# Recognition of a GNAT acetyltransferase by a helical minibinder

A tryptophan offered its backbone for hydrogen bonding from a strand of the target, a GNAT family acetyltransferase from Holdemania. Helices and loops bearing charged and hydrophobic side chains completed the site, which was occupied by a three-helix minibinder of 64 residues.

Target sequence: MNIKKMIGEKVILSPLDSREAERLVHWINDLEVTLGTTLAASNITLEKESEILKQMEQGGRDFLIIARDSKQPIGTCGITNWDPVNQWASVGIMIGDRNYHNQGCGSEALGLLCDYCLNLLNCHSVRLEVYSYNLPAIACYKKVGFEECGRYHQAKKIGGQWYDCIQMELFAEQFESRWVKPAVSRRQVKA

Starting binder: SEEAEEIKKEAVAIMQMSSNGADMDEVRRRYREAKRRLREYGERTGQNDSYEIIALLLIRMHIP

A model of the two together, with the target as the first chain:
Amino acid sequence: MNIKKMIGEKVILSPLDSREAERLVHWINDLEVTLGTTLAASNITLEKESEILKQMEQGGRDFLIIARDSKQPIGTCGITNWDPVNQWASVGIMIGDRNYHNQGCGSEALGLLCDYCLNLLNCHSVRLEVYSYNLPAIACYKKVGFEECGRYHQAKKIGGQWYDCIQMELFAEQFESRWVKPAVSRRQVKA
Amino acid sequence: SEEAEEIKKEAVAIMQMSSNGADMDEVRRRYREAKRRLREYGERTGQNDSYEIIALLLIRMHIP
């Protein structure tokens, strides 16, 4: 049974559960899943992934992405870095189930996570990185409201070719809250 | 080994600090030092299983 932390139309975000290590290790060893991530060259066993996930679930800012139609985990997302003084967070997302690629699940999951960062952690901005060859991911991030703010040139070599690492950012002022602010508004309605 | 466990504990501490709110300059400083210690450990030990687990933890942190 999955704990429902954030509920969208297509997906639910549930706290990361290390019991899903077998599912995650299949994703991490699948190039179609990892090509746009830092993990594409990884050769990881179930035992090593289980140990890593136990550490991550105790850290507390990582989520499983659950598809509402199948009730199955389809990916992960979470906060990688958070600076509460300068009020920014960096985030990551990976859709592991290929059947859910390019169907709006990634953008909805990322939108819920950004709402969490901007409206519960009170961040001024959210950040992420994306490799320049990963056009589907760039399109997904732009749909959420991210815009390129910089890049490291020739920061990723894959397939014998150099690509850029693009930095993208999203500011609280430009973000439409579909989870937190509606919840606040509902509490303000008298019976 | 005792050295590997110390490096792993530091890596875990950095991960938890970074994701739960921290001074990111301090996180970056500790992260760079942890990477240096891991590199030196791996040069002495031949990149055993302990080295690989710690390396994977550091990769997953995405410290800028």
């Amino acid at each position: 049974m999955n704990i429902k932390k954030m509920i969208g139309e297509k997906v639910i975000l549930s706290p990361l559960d290390s019991r899903e290590a077998e599912r995650l290790v299949h994703w991490i060893n699948d190039l179609e899943v990892t090509l746009g991530t830092t993990l594409a060259a990884s050769n990881i066993t179930l035992e090593k992934e289980s140990e890593i996930l136990k550490q991550m679930e105790q850290g507390g800012r990582d989520f499983l992405i659950i598809a509402r139609d199948s009730k199955q985990p389809i990916g992960t997302c979470g906060i990688t870095n958070w600076d509460p003084v300068n009020q920014w967070a960096s985030v990551g997302i990976m859709i592991g189930d290929r059947n859910y690629h390019n169907q709006g699940c990634g953008s909805e999951a990322l939108g819920l996570l950004c709402d969490y960062c901007l409206n519960l952690l009170n961040c001024h901005s959210v950040r992420l990185e994306v490799y320049s060859y990963n056009l589907p991911a760039i399109a997904c991030y732009k749909k959420v409201g991210f815009e390129e703010c910089g890049r490291y040139h020739q920061a990723k070599k894959i397939g014998g070719q150099w690509y850029d690492c693009i930095q993208m950012e999203l500011f609280a002022e430009q973000f439409e809250s579909r989870w937190v602010k509606p919840a606040v508004s509902r509490r303000q309605v008298k019976a | 080994s005792e050295e590997a466990e110390e490096i792993k504990k530091e890596a875990v501490a950095i991960m938890q600090m970074s994701s739960n709110g921290a001074d990111m300059d301090e996180v970056r400083r500790r992260y760079r030092e942890a990477k240096r210690r891991l590199r030196e450990y791996g040069e002495r030990t031949g990149q055993n299983d302990s080295y690989e687990i710690i390396a994977l933890l550091l990769i997953r942190m995405h410290i800028p």

All structures were predicted, and all outcomes were computed from them rather than measured. Each step changed the binder's parent sequence, meaning the best design up to that point.

## p.Asn20Gln and p.Ala22Gly

Binder Asn20, on helix 1, hydrogen-bonded to target Arg61 and the Gly59 backbone, while Ala22, in the following loop, paired backbones with target Trp82. With glutamine and glycine in their places, predicted binding was greatly reduced. The variant could not be placed reliably. Glycine may have loosened the loop, but neither change was isolated.

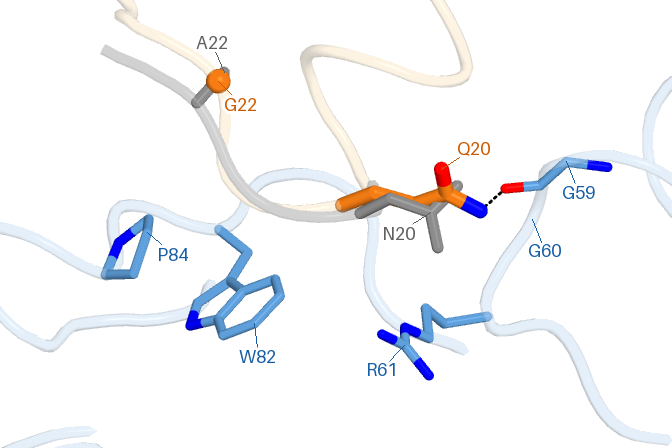
The changes p.Asn20Gln and p.Ala22Gly near target Gly59, Arg61 and Trp82, with old side chains gray, new ones orange and target residues blue. The close-ups each come from a single predicted structure, whose polar contacts are dashed; the text follows the consensus of the predictions, so the two can differ.

## p.Lys8Tyr

Tyrosine replaced Lys8 of binder helix 1, which had formed a salt bridge with target Glu51. The modelled interaction got stronger, and the change was kept. Tyr8 lay against target Glu51 and Gln55 and hydrogen-bonded to both, so its ring and hydroxyl probably outweighed the lost charge pair.

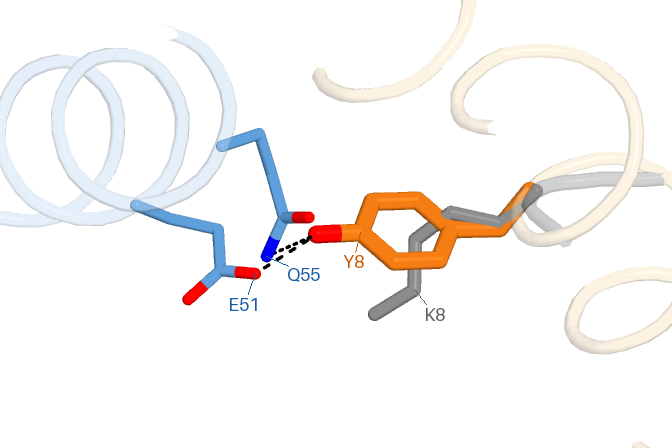
The change p.Lys8Tyr beside target Glu51 and Gln55.

## p.Asp49Leu, p.Leu56Lys and p.Pro64Ile

On binder helix 3, Asp49 paired with target Lys48, and Leu56 rested on target Ile44, Lys48 and Ile52. The binder's terminal Pro64 grazed target Asn81 and Trp88. The triple variant scored far below the parent sequence, and its placement was uncertain. Removing an acid and adding a base near target Lys48 may have turned attraction into repulsion.

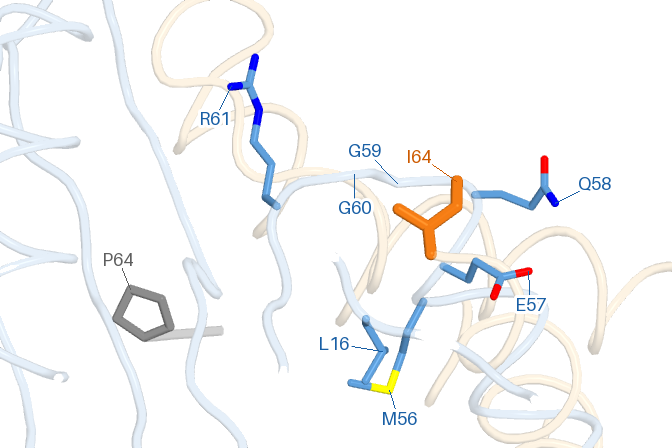
The change p.Pro64Ile, with the variant overlaid on the earlier pose, and target Leu16 and Met56 through Arg61.

## p.Ser19Arg and p.Asn20Gln

Binder Ser19 touched target Arg61, while its neighbour Asn20 bonded to target Arg61 and the Gly59 backbone. Predicted affinity was higher with the two changes, and both were carried forward.

Arg19 formed a salt bridge with target Asp62, contacted Arg61 and Thr80, and bonded to Arg61 through its own backbone. Binder Gln20 retained only the Gly59 bond. The new charge pair was a plausible contributor, although arginine was never tested alone.

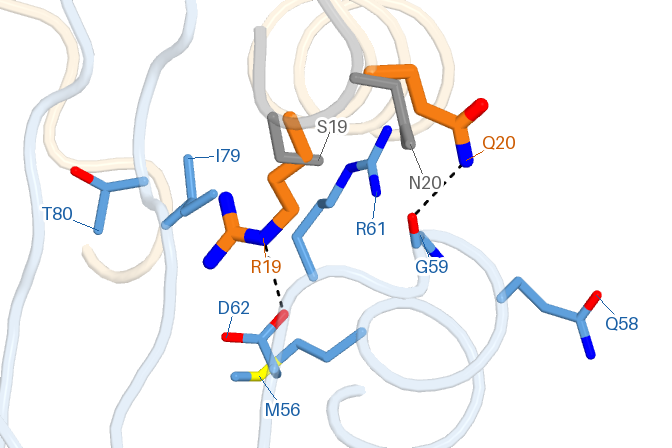
The changes p.Ser19Arg and p.Asn20Gln near target Gly59, Arg61, Asp62 and Thr80.

## p.Gly21Tyr, p.Ala22Asn and p.His62Ser

In the binder's loops, Gly21 skimmed target Trp82 and Pro84, and Ala22 held the Trp82 backbone. Binder His62 leaned on target Thr38 and Thr80, its backbone bonded to Asn81. Replacing all three made the modelled interaction much weaker. No dependable binding arrangement emerged, so contacts could not explain the loss.

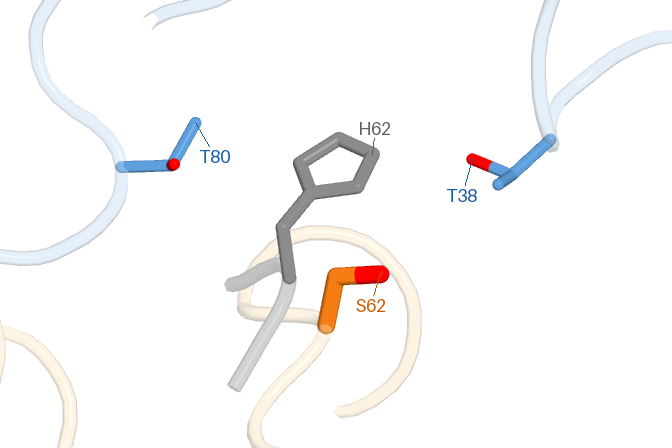
The change p.His62Ser beside target Thr38 and Thr80.

## p.Ser18His

Ser18 of binder helix 1 hydrogen-bonded to target Asn81 and the Thr80 backbone, and paired backbones with Trp82. Histidine here was far inferior by the score, leaving the binder's position unresolved. The ring was probably too large for so close an approach to the strand.

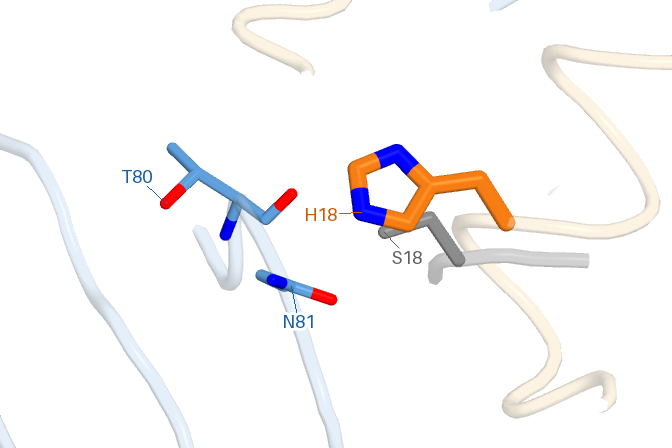
The change p.Ser18His beside target Thr80 and Asn81.

## p.Ser18Lys

The same serine, bonded along target Thr80 to Trp82, was exchanged for lysine. Predicted affinity was much lower, and the complex was again uncertain. A long, flexible side chain apparently could not stand in for the compact hydroxyl either.

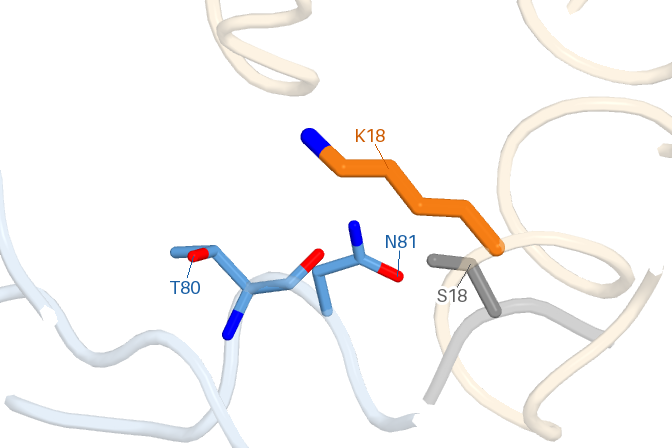
The change p.Ser18Lys with target Thr80 and Asn81.

## p.Arg60Glu

Arg60 of binder helix 3 lay across target Leu39 and Ile52 and formed a salt bridge with Glu49. Glutamate sharply reduced predicted binding and gave no trustworthy pose. The reversal probably set two negative charges against each other.

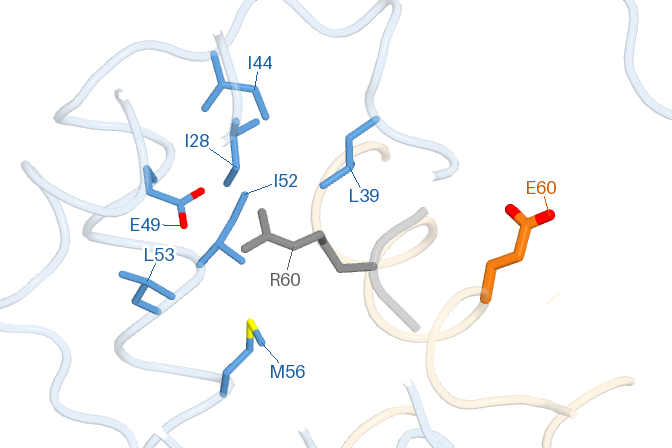
The change p.Arg60Glu, overlaid on the earlier pose, with target Leu39, Glu49 and Ile52.

## p.Arg60His

Histidine next replaced the arginine that reached target Leu39, Ile52 and Glu49. This variant also scored far below the parent sequence, with no settled placement. Shorter and mostly neutral, histidine likely lacked both the reach and the charge to engage target Glu49.

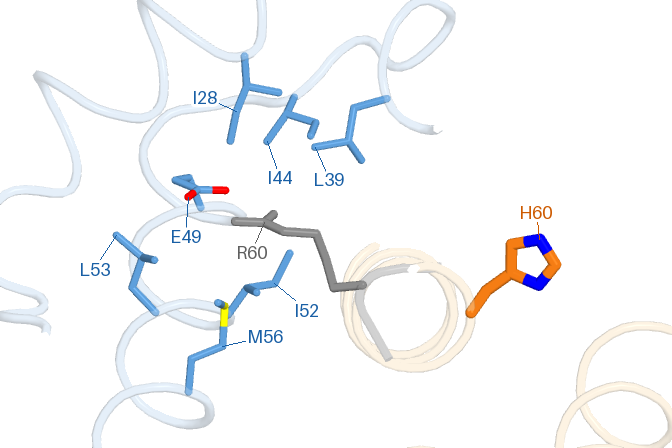
The change p.Arg60His, superposed on the earlier pose, with target Leu39, Glu49 and Ile52.

## p.Leu56Gln

Binder Leu56, in contact with target Ile44, Lys48 and Ile52, became glutamine. Predicted binding was improved, and the variant became the parent sequence. Gln56 still touched both isoleucines and added a hydrogen bond to target Ser42. The patch seemed to suit a side chain with a nonpolar stem and a neutral, polar tip.

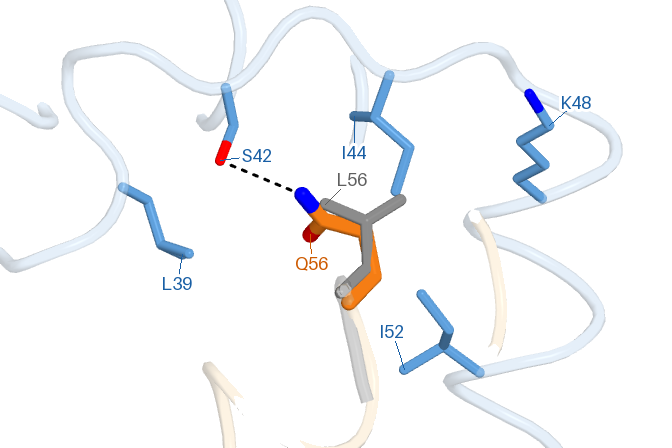
The change p.Leu56Gln among target Ser42, Ile44, Lys48 and Ile52.

## p.Gln16His, p.Thr45Glu and p.Ile59Leu

This step altered each binder helix. Gln16 bonded to the backbones of target Gln55 and Gly59, Thr45 had no lasting target contact, and Ile59 only brushed target Thr38 and Leu39. The variant was superior by the score, and all three changes were retained.

His16 kept the Gln55 bond and settled against target Gln58 and Gly59, while Leu59 met Thr38 and Leu39 more fully. Binder Glu45 still lacked a steady partner. Closer packing may have helped, but no single change could be credited.

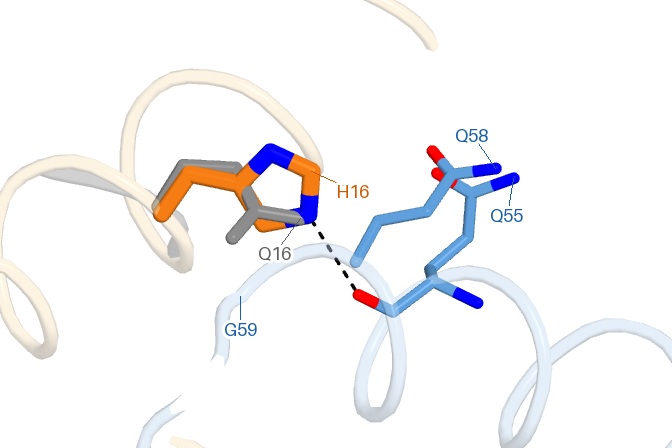
The change p.Gln16His beside target Gln55, Gln58 and Gly59.

## p.Ser18Ile

Isoleucine was tried in place of binder Ser18, the hydrogen-bonding partner of target Thr80, Asn81 and Trp82. The modelled interaction got far weaker. Ile18 merely rested on Asn81, with all of serine's bonds gone, and binder His16 lost its bond to target Gln55. Taken with histidine and lysine, this suggested a need for a small hydrogen-bonding residue.

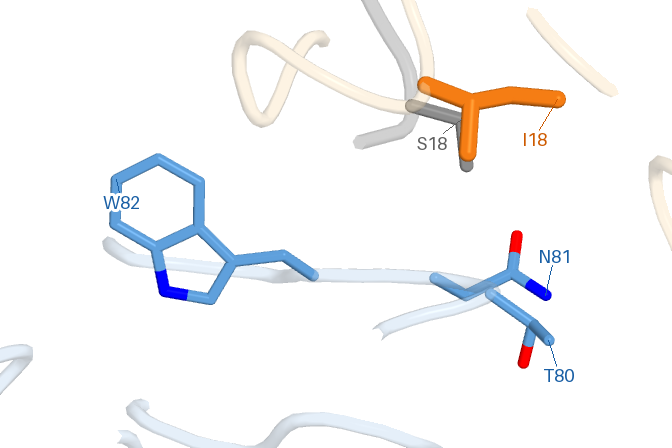
The change p.Ser18Ile against target Thr80, Asn81 and Trp82.

## p.His16Asp, p.Glu52Gln and p.Leu59Glu

Binder His16 engaged target Gln55, Gln58 and Gly59; Glu52 formed a salt bridge with target Lys48; and Leu59 covered target Thr38 and Leu39. Predicted affinity was lower after their replacement. Asp16 and Glu59 made only marginal contact, and Gln52 held Lys48 by a hydrogen bond and packing. Lost surface contact and the missing charge pair could both have contributed.

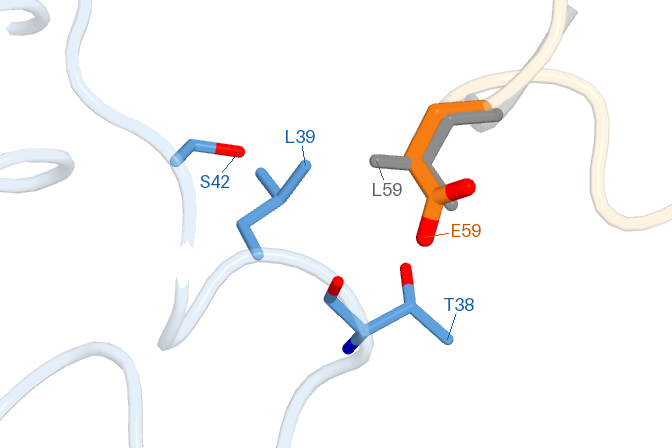
The change p.Leu59Glu near target Thr38, Leu39 and Ser42.

## p.Ala22Asn, p.Met24His and p.Leu59Thr

Binder Ala22 bonded to target Trp82; Met24, on helix 2, lay against target Asn81, Asp83 and Trp88; and Leu59 met target Thr38 and Leu39. Predicted binding was greatly reduced by this combination. Asn22 preserved the backbone bond, but His24 lost Asn81 and Thr59 scarcely reached its partners, making poorer packing a likely cause.

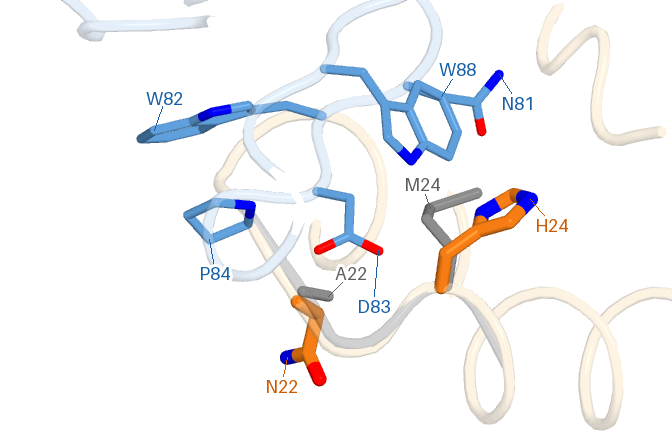
The changes p.Met24His and p.Ala22Asn near target Asn81, Trp82, Asp83 and Trp88.

## p.Ala22Ile

Binder Ala22, the backbone partner of target Trp82, was now changed alone. Isoleucine scored below the parent sequence and made no persistent target contact. Since asparagine had preserved the bond, branching close to the backbone may have mattered more than size.

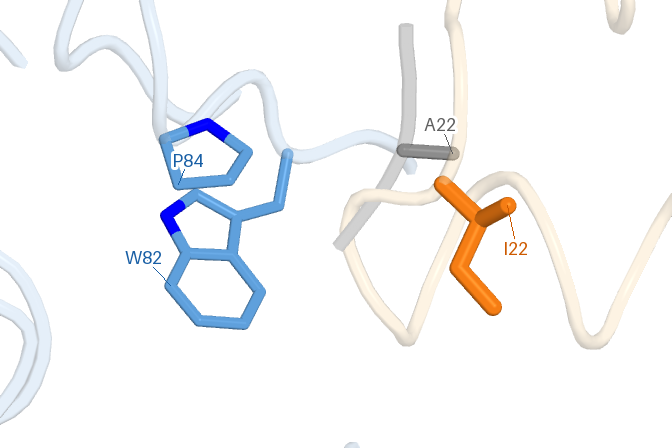
The change p.Ala22Ile beside target Trp82 and Pro84.

## p.Gly21Asp

Aspartate replaced binder Gly21, which lightly touched target Trp82 and Pro84. The variant was far inferior by the score. Asp21 contacted Pro84, but binder Ser18 lost its bond to target Asn81, as did His16 to target Gln55. Glycine may have allowed a turn that kept the end of helix 1 aligned.

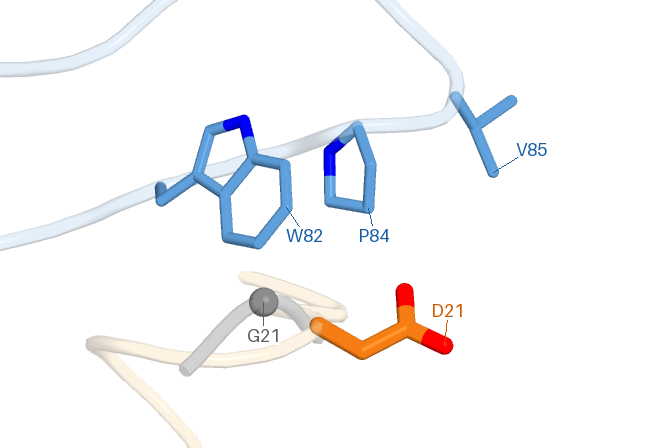
The change p.Gly21Asp near target Trp82, Pro84 and Val85.

## The resulting binder

The best design combined p.Lys8Tyr, p.Gln16His, p.Ser19Arg, p.Asn20Gln, p.Thr45Glu, p.Leu56Gln and p.Ile59Leu. It scored far above the start, and its interface was predicted with confidence.

Final binder: SEEAEEIYKEAVAIMHMSRQGADMDEVRRRYREAKRRLREYGEREGQNDSYEIIAQLLLRMHIP

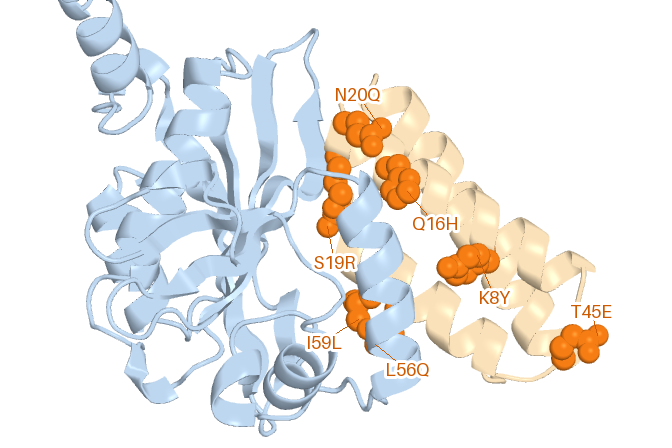
The final complex, with the target pale blue, the binder pale orange and side chains differing from the start as orange spheres.

## What the predictions favored

At the target strand around Trp82, the predictions favored small binder residues: Ser18 for hydrogen bonding, Gly21 for the turn and Ala22 for backbone pairing, with Met24 packed alongside. Elsewhere on helix 1 they favored larger polar side chains, namely Tyr8 against target Glu51 and Gln55 and, within combined changes, His16 near target Gln58 and Arg19 opposite target Asp62.

On binder helix 3, the preferred designs matched charges, with Arg60 facing target Glu49 and acids at positions 49 and 52 facing target Lys48. They placed a neutral amide at 56 for target Ser42 and leucine at 59 for target Thr38 and Leu39.

Single changes argued against enlarging Ser18, putting aspartate at 21 or isoleucine at 22, and giving up the long cation at 60. Less directly, combined changes argued against a positive charge at 56 and a short or acidic residue at 59.